Interviewer: A proline in a target loop, with two leucines nearby, forms a nonpolar patch among charged side chains. The target is a DUF7148 domain-containing protein, and the binder is a nanobody.

Target sequence: MAVPVAKASAGNYGPTDDAEDGVSLGTMVLPLNTDLQRFESLLFQWANSLCQGANLPLPVPLRVDKIPGGARLGFITVGDGKTEVLVYIDCLVFPATDNSAPIFRAIRNGPLKDKEPPGEPRIMRSLLGALKKSVEIASV

Starting nanobody: EVQLVESGGGLVQAGGSLRLFCAASGFTLSDYATAWLRQAPGKRREWVALITISGNTHYADSVKDRFTISRDNAKNTVSLQMNSLKPEDTAIYFCARYDSYGRKLWGQGTQVTVSS

Predicted structure:
Amino acid sequence: MAVPVAKASAGNYGPTDDAEDGVSLGTMVLPLNTDLQRFESLLFQWANSLCQGANLPLPVPLRVDKIPGGARLGFITVGDGKTEVLVYIDCLVFPATDNSAPIFRAIRNGPLKDKEPPGEPRIMRSLLGALKKSVEIASV
Amino acid sequence: EVQLVESGGGLVQAGGSLRLFCAASGFTLSDYATAWLRQAPGKRREWVALITISGNTHYADSVKDRFTISRDNAKNTVSLQMNSLKPEDTAIYFCARYDSYGRKLWGQGTQVTVSS
């Protein structure tokens, strides 16, 4: 199936709009020779492994979604027999501009973004390790 | 199709009240968390109020005790009662639905202007 060209809903998900609304958790300038598609794929692989729980015990479960520019880690809460994601971390890659090298940003967002979710410091430490490896692997 | 439409905005004097409505079509609002956000000129969009799937409510500190979010499942609407309005409440107000993937759907917004 061809990807439906989004006639996006009135509220469109995109890294630029959501990133400006979020709380920055950190940035990393990427080398100019970074293969960004490969880097994004490696980040998504890391996010999946994190959410499957094999390497890092976390106090709440996560879900992972692929998003334009990277991956979203949604913190799952349970209320009234249903699950919700009211805070999440977007792990985003921004391509180079005329005045900037490519940049990775980690951004907490969602309606409860002003409160640190449980396990965030462990996630951020794991992310730092993954970023360093992904930069090495995606260098060309 | 799937959309949210905000209404109820307008011009009001400081100390006054307005009630905003958010009507959903193409989906059931009670299956999602719904929030109100606002964006003042030259400022970033900020979160205002949230009603969860289970009906719990949360508010930004700047509007706590003045604003009330509620959901009417029969009408498939969410509303925002805004009391004791201040000039700093002037903004375009958007309602937004969050799906289980964290994706937002929001409408075109409704302007609220609070004059002194």

How do they meet?

Designer: That proline is Pro111. The binder's Leu50 rests on it and on target Leu86 and Leu112, while CDR3 reaches target Arg63, Asp65 and Arg72. Numbering is sequential along each chain, with no antibody scheme. Every structure and binding outcome here is computed, and none is measured.

Interviewer: Is binding enhanced by the S30K, L50G variant?

Designer: No, it is predicted to diminish, and no reliable pose emerges. In CDR1, Ser30 only grazes target Lys82, whereas Leu50 in CDR2 covers the nonpolar patch. Glycine removes that cover, a plausible cause, though the two substitutions aren't separated.

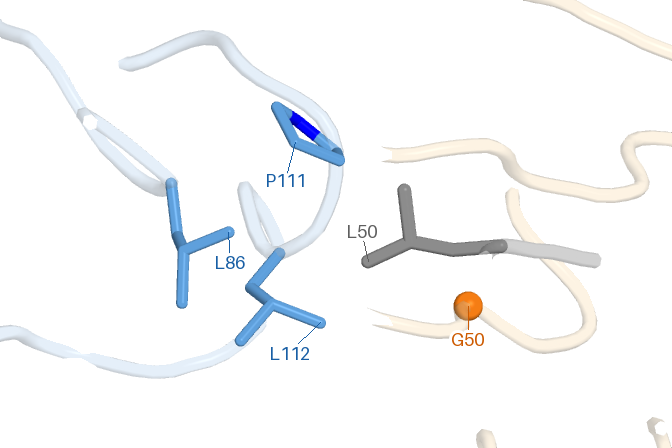
L50G beside target Leu86, Pro111 and Leu112, with the old side chain gray, the new orange and target residues blue. Only one of the repeated predictions is pictured each time, with dashes for its possible hydrogen bonds; the text goes by what most predictions agree on, which may be fewer bonds.

Interviewer: Is T52L with Y98P and Y101A an improvement or a regression?

Designer: A predicted regression, with no settled pose. In CDR3, Tyr98 lies against target Pro111 and Tyr101 against target Arg63 and Asp65; in CDR2, Thr52 skims target Glu84 and Leu86. Lost rings, a constrained backbone or added bulk could each be responsible.

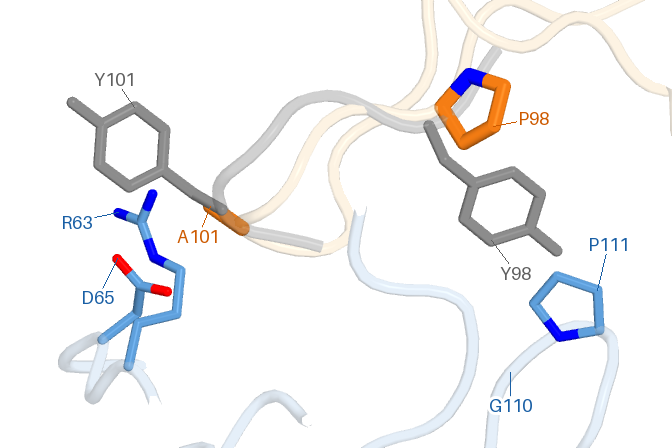
Y101A and Y98P with target Arg63, Asp65, Gly110 and Pro111.

Interviewer: Would G102Q with K104H strengthen the grip?

Designer: Yes, modelled binding strengthens, and this becomes the working design. In CDR3, Gly102's backbone hydrogen bond to target Arg72 gives way to a faint glutamine contact with target Thr16. Position 104 trades a salt bridge to target Asp18 for a backbone hydrogen bond with target Gly14. The pose shifts, adding a backbone bond between binder Trp106 and target Asn12 but losing binder Ile53's bond to target Glu84.

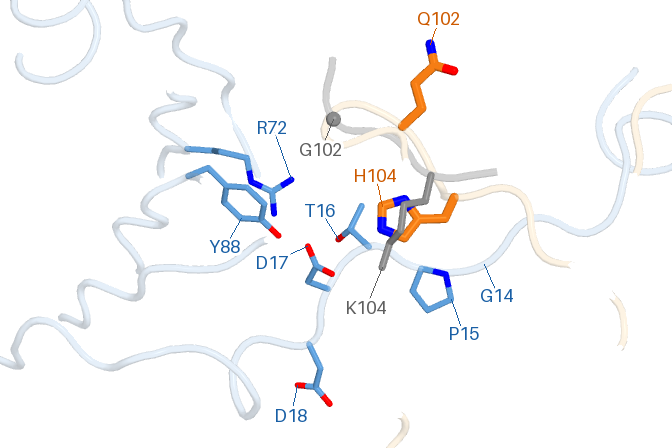
K104H and G102Q with target Gly14, Thr16, Asp18 and Arg72.

Interviewer: Should I prioritize H58Y with H104K?

Designer: No, predicted binding falls, and the pose is uncertain. His58 in CDR2 leans on target Leu112, and His104 pairs with target Gly14. A larger ring might crowd the first contact, or lysine might unsettle the second.

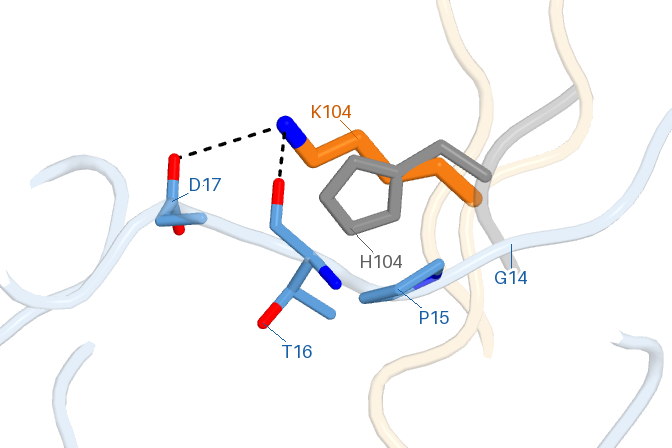
H104K with target Gly14, Pro15, Thr16 and Asp17.

Interviewer: Suppose S100E is introduced. What happens?

Designer: Binding is expected to weaken. Ser100 in CDR3 sits against target Val85, and the variant finds no dependable pose. In this arrangement, a longer, charged side chain may suit that nonpolar neighbour poorly.

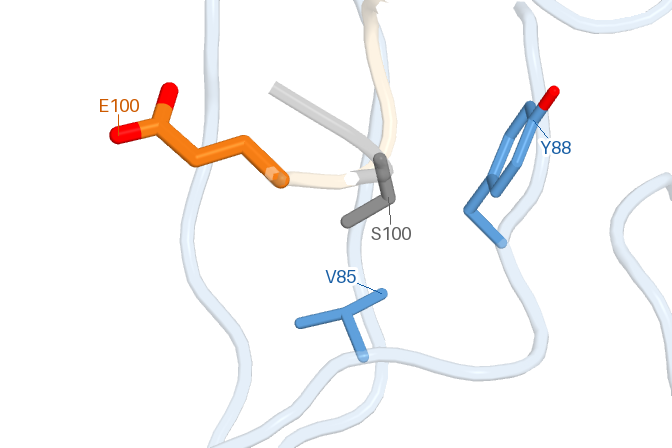
S100E laid onto the earlier design's pose, with target Val85 and Tyr88.

Interviewer: Could Q102G weaken the interaction?

Designer: Unlikely; predicted binding stays similar, so Gln102 remains. Either residue just brushes target Thr16, though binder Trp47 loses contact with target Pro111. This suggests that glutamine contributes little to the gain from G102Q with K104H.

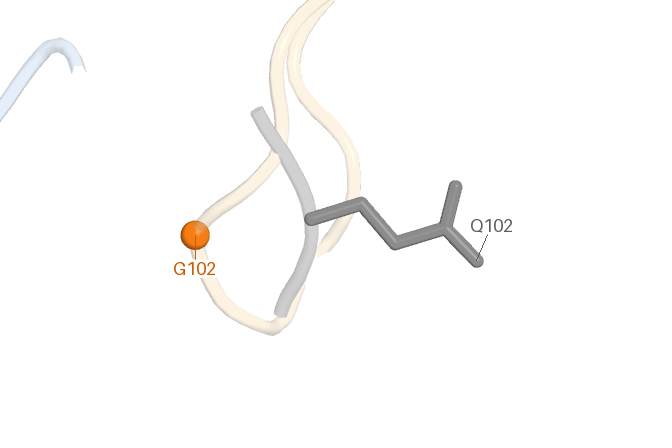
Q102G, with no target residue close enough to draw.

Interviewer: Is binding enhanced by T52L alone?

Designer: No, it is greatly diminished in the prediction, with no credible pose. Binder Thr52 lightly touches target Glu84 and Leu86. I infer that leucine is too bulky there, or that the hydroxyl matters. A light contact need not mean spare room.

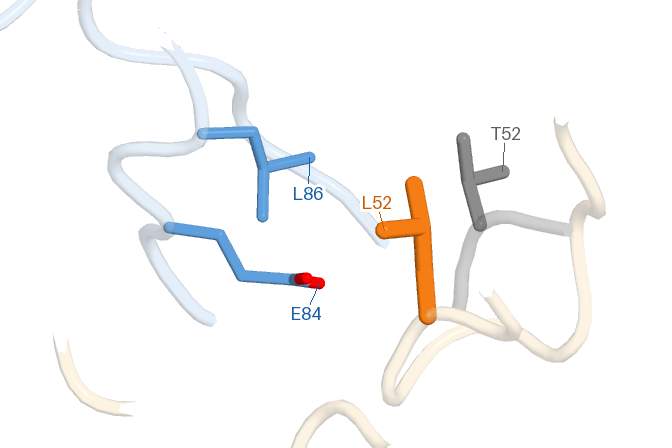
T52L with target Glu84 and Leu86.

Interviewer: Is Y98I with S100E and H104K an improvement or a regression?

Designer: A predicted improvement, and all three carry forward. Binder Ile98 keeps target Pro111 but gives up tyrosine's contact with Leu86. Glu100 leaves target Val85 to graze Arg63, and Lys104 exchanges the bond to target Gly14 for a salt bridge with Asp17. As the pose moves, binder Trp47, Ser54 and Gln102 meet target Gly110, Gly79 and Val85, respectively. S100E and H104K both appear in losing variants, so context seems to matter, but Y98I is never seen alone.

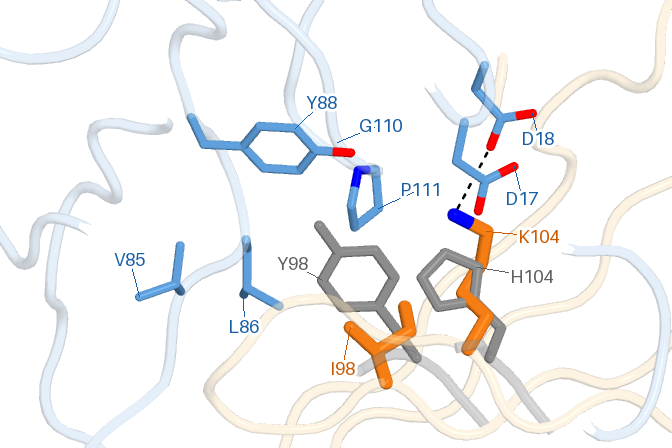
H104K and Y98I with target Asp17, Asp18, Leu86 and Pro111.

Interviewer: Would S54G strengthen the grip?

Designer: Yes, computed binding strengthens, and Gly54 joins the working design. This CDR2 position goes from resting on target Gly79 to skimming Gly79, Asp80 and Glu84. The binder resettles, its Arg97 and Leu105 engaging target Tyr13 and its Lys104 backbone bonding to target Gly14. Glycine's small size or flexibility may permit those gains elsewhere.

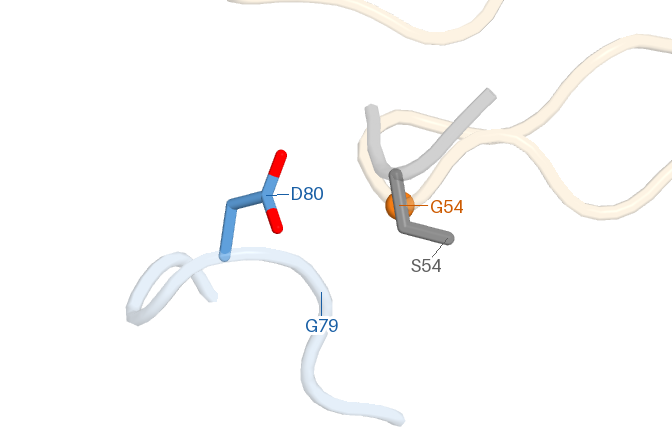
S54G with target Gly79 and Asp80.

Interviewer: Should I prioritize I53H?

Designer: No, predicted binding falls sharply. Ile53 in CDR2 fits against target Gly79, Lys82 and Glu84, with a backbone hydrogen bond to Glu84. Histidine keeps only a trace of the Lys82 contact. The shifted pose makes new contacts but loses salt bridges from binder Asp31 to target Lys82 and from binder Arg44 to target Asp18 and Asp21.

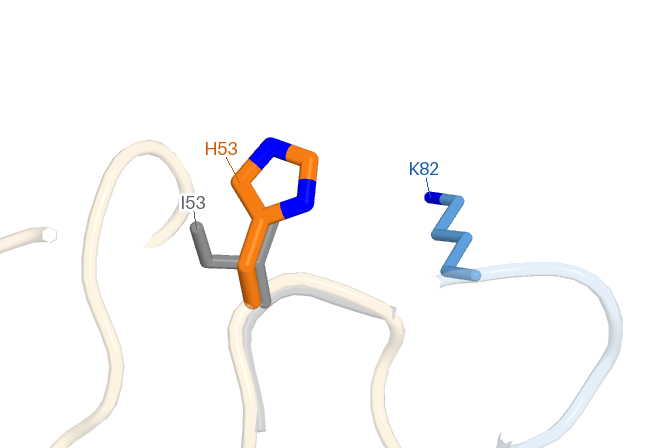
I53H with target Lys82, the old binder laid onto the new pose.

Interviewer: Suppose A33Y, L50Y and T52W go in together?

Designer: Binding is expected to weaken severely, and no clear pose forms. Ala33 in CDR1 grazes target Glu84 and Leu86, and binder Leu50 and Thr52 both press on that same leucine. Three large rings probably overfill the space.

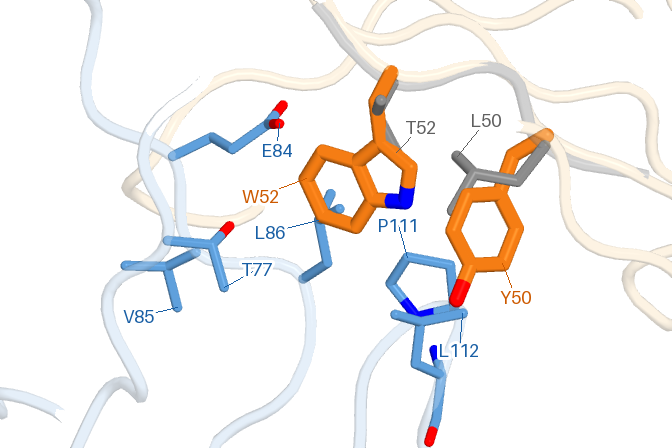
T52W and L50Y laid onto the earlier design's pose, with target Glu84, Leu86, Pro111 and Leu112.

Interviewer: Could Q102Y weaken the interaction?

Designer: Yes, the predicted loss is large. In the working design, Gln102 now hydrogen-bonds to target Arg72 and lies against Val85 and Tyr88. Tyrosine yields no reliable pose, perhaps because its rigid ring cannot fit among them.

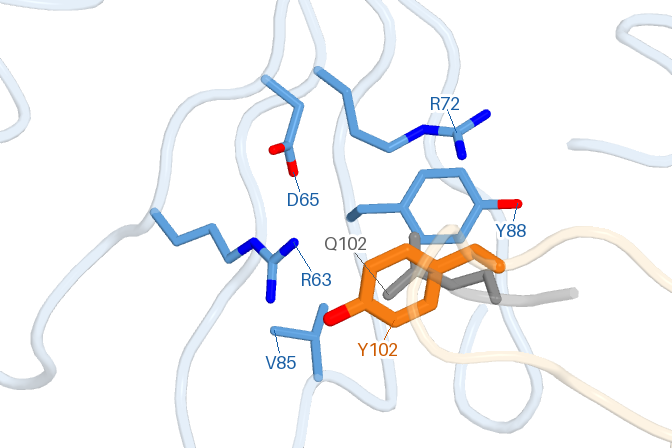
Q102Y with target Arg72, Val85 and Tyr88.

Interviewer: Is binding enhanced by L50R?

Designer: No, modelled binding is much diminished, and the pose is unresolved. Arginine puts a charge where leucine covers target Leu86, Pro111 and Leu112. The patch seems to prefer a medium nonpolar side chain, which also fits the glycine and tyrosine variants.

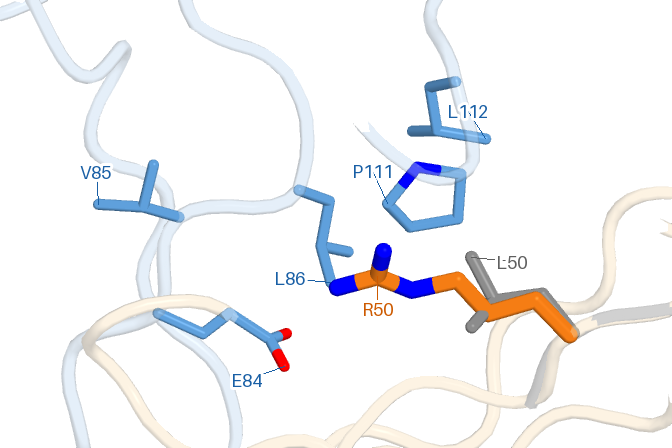
L50R laid onto the earlier design's pose, with target Leu86, Pro111 and Leu112.

Interviewer: Is I53R an improvement or a regression?

Designer: A large predicted regression. Arginine makes no lasting contact, although isoleucine's partners include the acidic target Glu84. The binder shifts and, despite new contacts with target Leu86 and Arg72, loses the same salt bridges as with histidine. Isoleucine probably suits the hydrocarbon stems of target Lys82 and Glu84 better than either polar replacement.

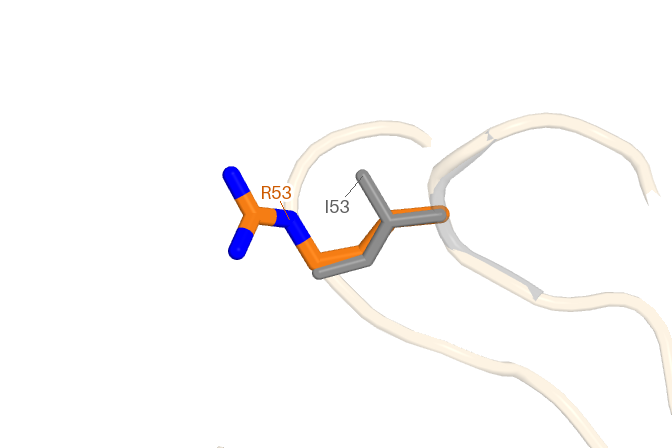
I53R, the old binder laid onto the new pose, with no target residue close enough to draw.

Interviewer: Would Q102G strengthen the grip in this background?

Designer: Yes, predicted binding strengthens, and glycine is kept. Glutamine's contacts with target Arg72, Val85 and Tyr88 give way to a backbone hydrogen bond to Arg72. The pose adjusts: binder Glu100 gains a backbone bond to target Arg63, and binder Trp47 reaches target Lys113. Binder Arg44 swaps its salt bridges for a bond to target Glu20's backbone, and Arg97 releases target Tyr13. Since the same substitution is neutral earlier, its value apparently depends on the surrounding residues.

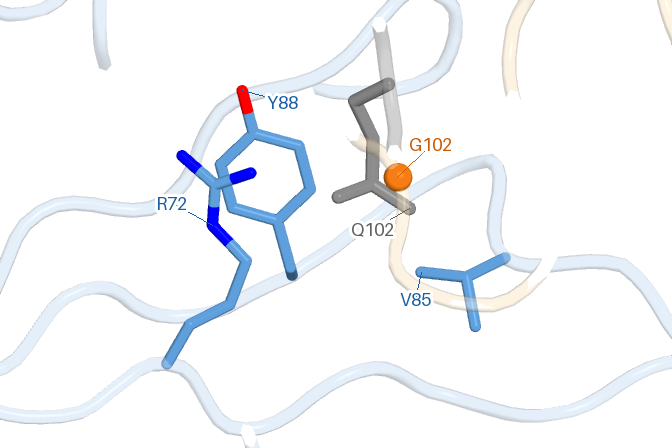
Q102G with target Arg72, Val85 and Tyr88.

Interviewer: Should I prioritize I98F with Y101V and K104N?

Designer: No, computed binding falls steeply, leaving no trustworthy pose. Phenylalanine adds bulk against target Pro111, valine removes the ring lying on target Arg63 and Asp65, and asparagine cannot keep the salt bridge to target Asp18. Any of these could contribute.

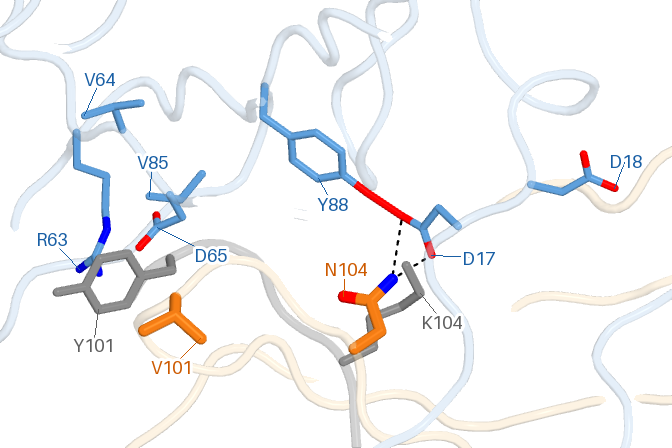
Y101V and K104N with target Asp17, Asp18, Arg63 and Asp65.

Interviewer: Which design ranks best overall?

Designer: The one carrying S54G, Y98I and S100E, with Gly102 and Lys104 as at the start. It is predicted to bind far better than the starting nanobody, with a confidently modelled interface.

Its sequence: EVQLVESGGGLVQAGGSLRLFCAASGFTLSDYATAWLRQAPGKRREWVALITIGGNTHYADSVKDRFTISRDNAKNTVSLQMNSLKPEDTAIYFCARIDEYGRKLWGQGTQVTVSS

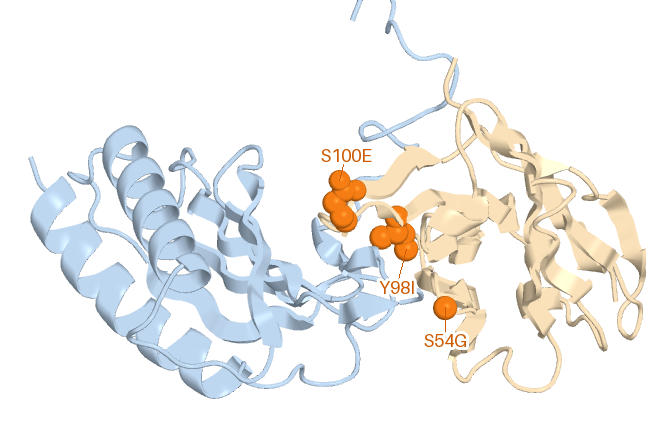
The whole final complex, target pale blue and binder pale orange, with side chains that differ from the start as orange spheres.

Interviewer: What does this target want from a binder?

Designer: The predictions favor medium nonpolar side chains, Leu50 and Ile98, on target Pro111, with binder Trp47 and His58 also lining the patch. CDR2 does best with a small Thr52 on target Leu86, a branched Ile53 against target Lys82 and Glu84, and glycine at 54.

In CDR3, they favor Glu100, in the company of Ile98, against target Arg63, Tyr101's ring over target Arg63 and Asp65, and Gly102 offering its backbone to target Arg72. Binder Asp31, Arg103 and Lys104 supply opposite charges for target Lys82, Asp65 and Asp18, respectively. The predictions argue against arginine at binder position 50, added bulk around 52, histidine or arginine at 53, and tyrosine at 102.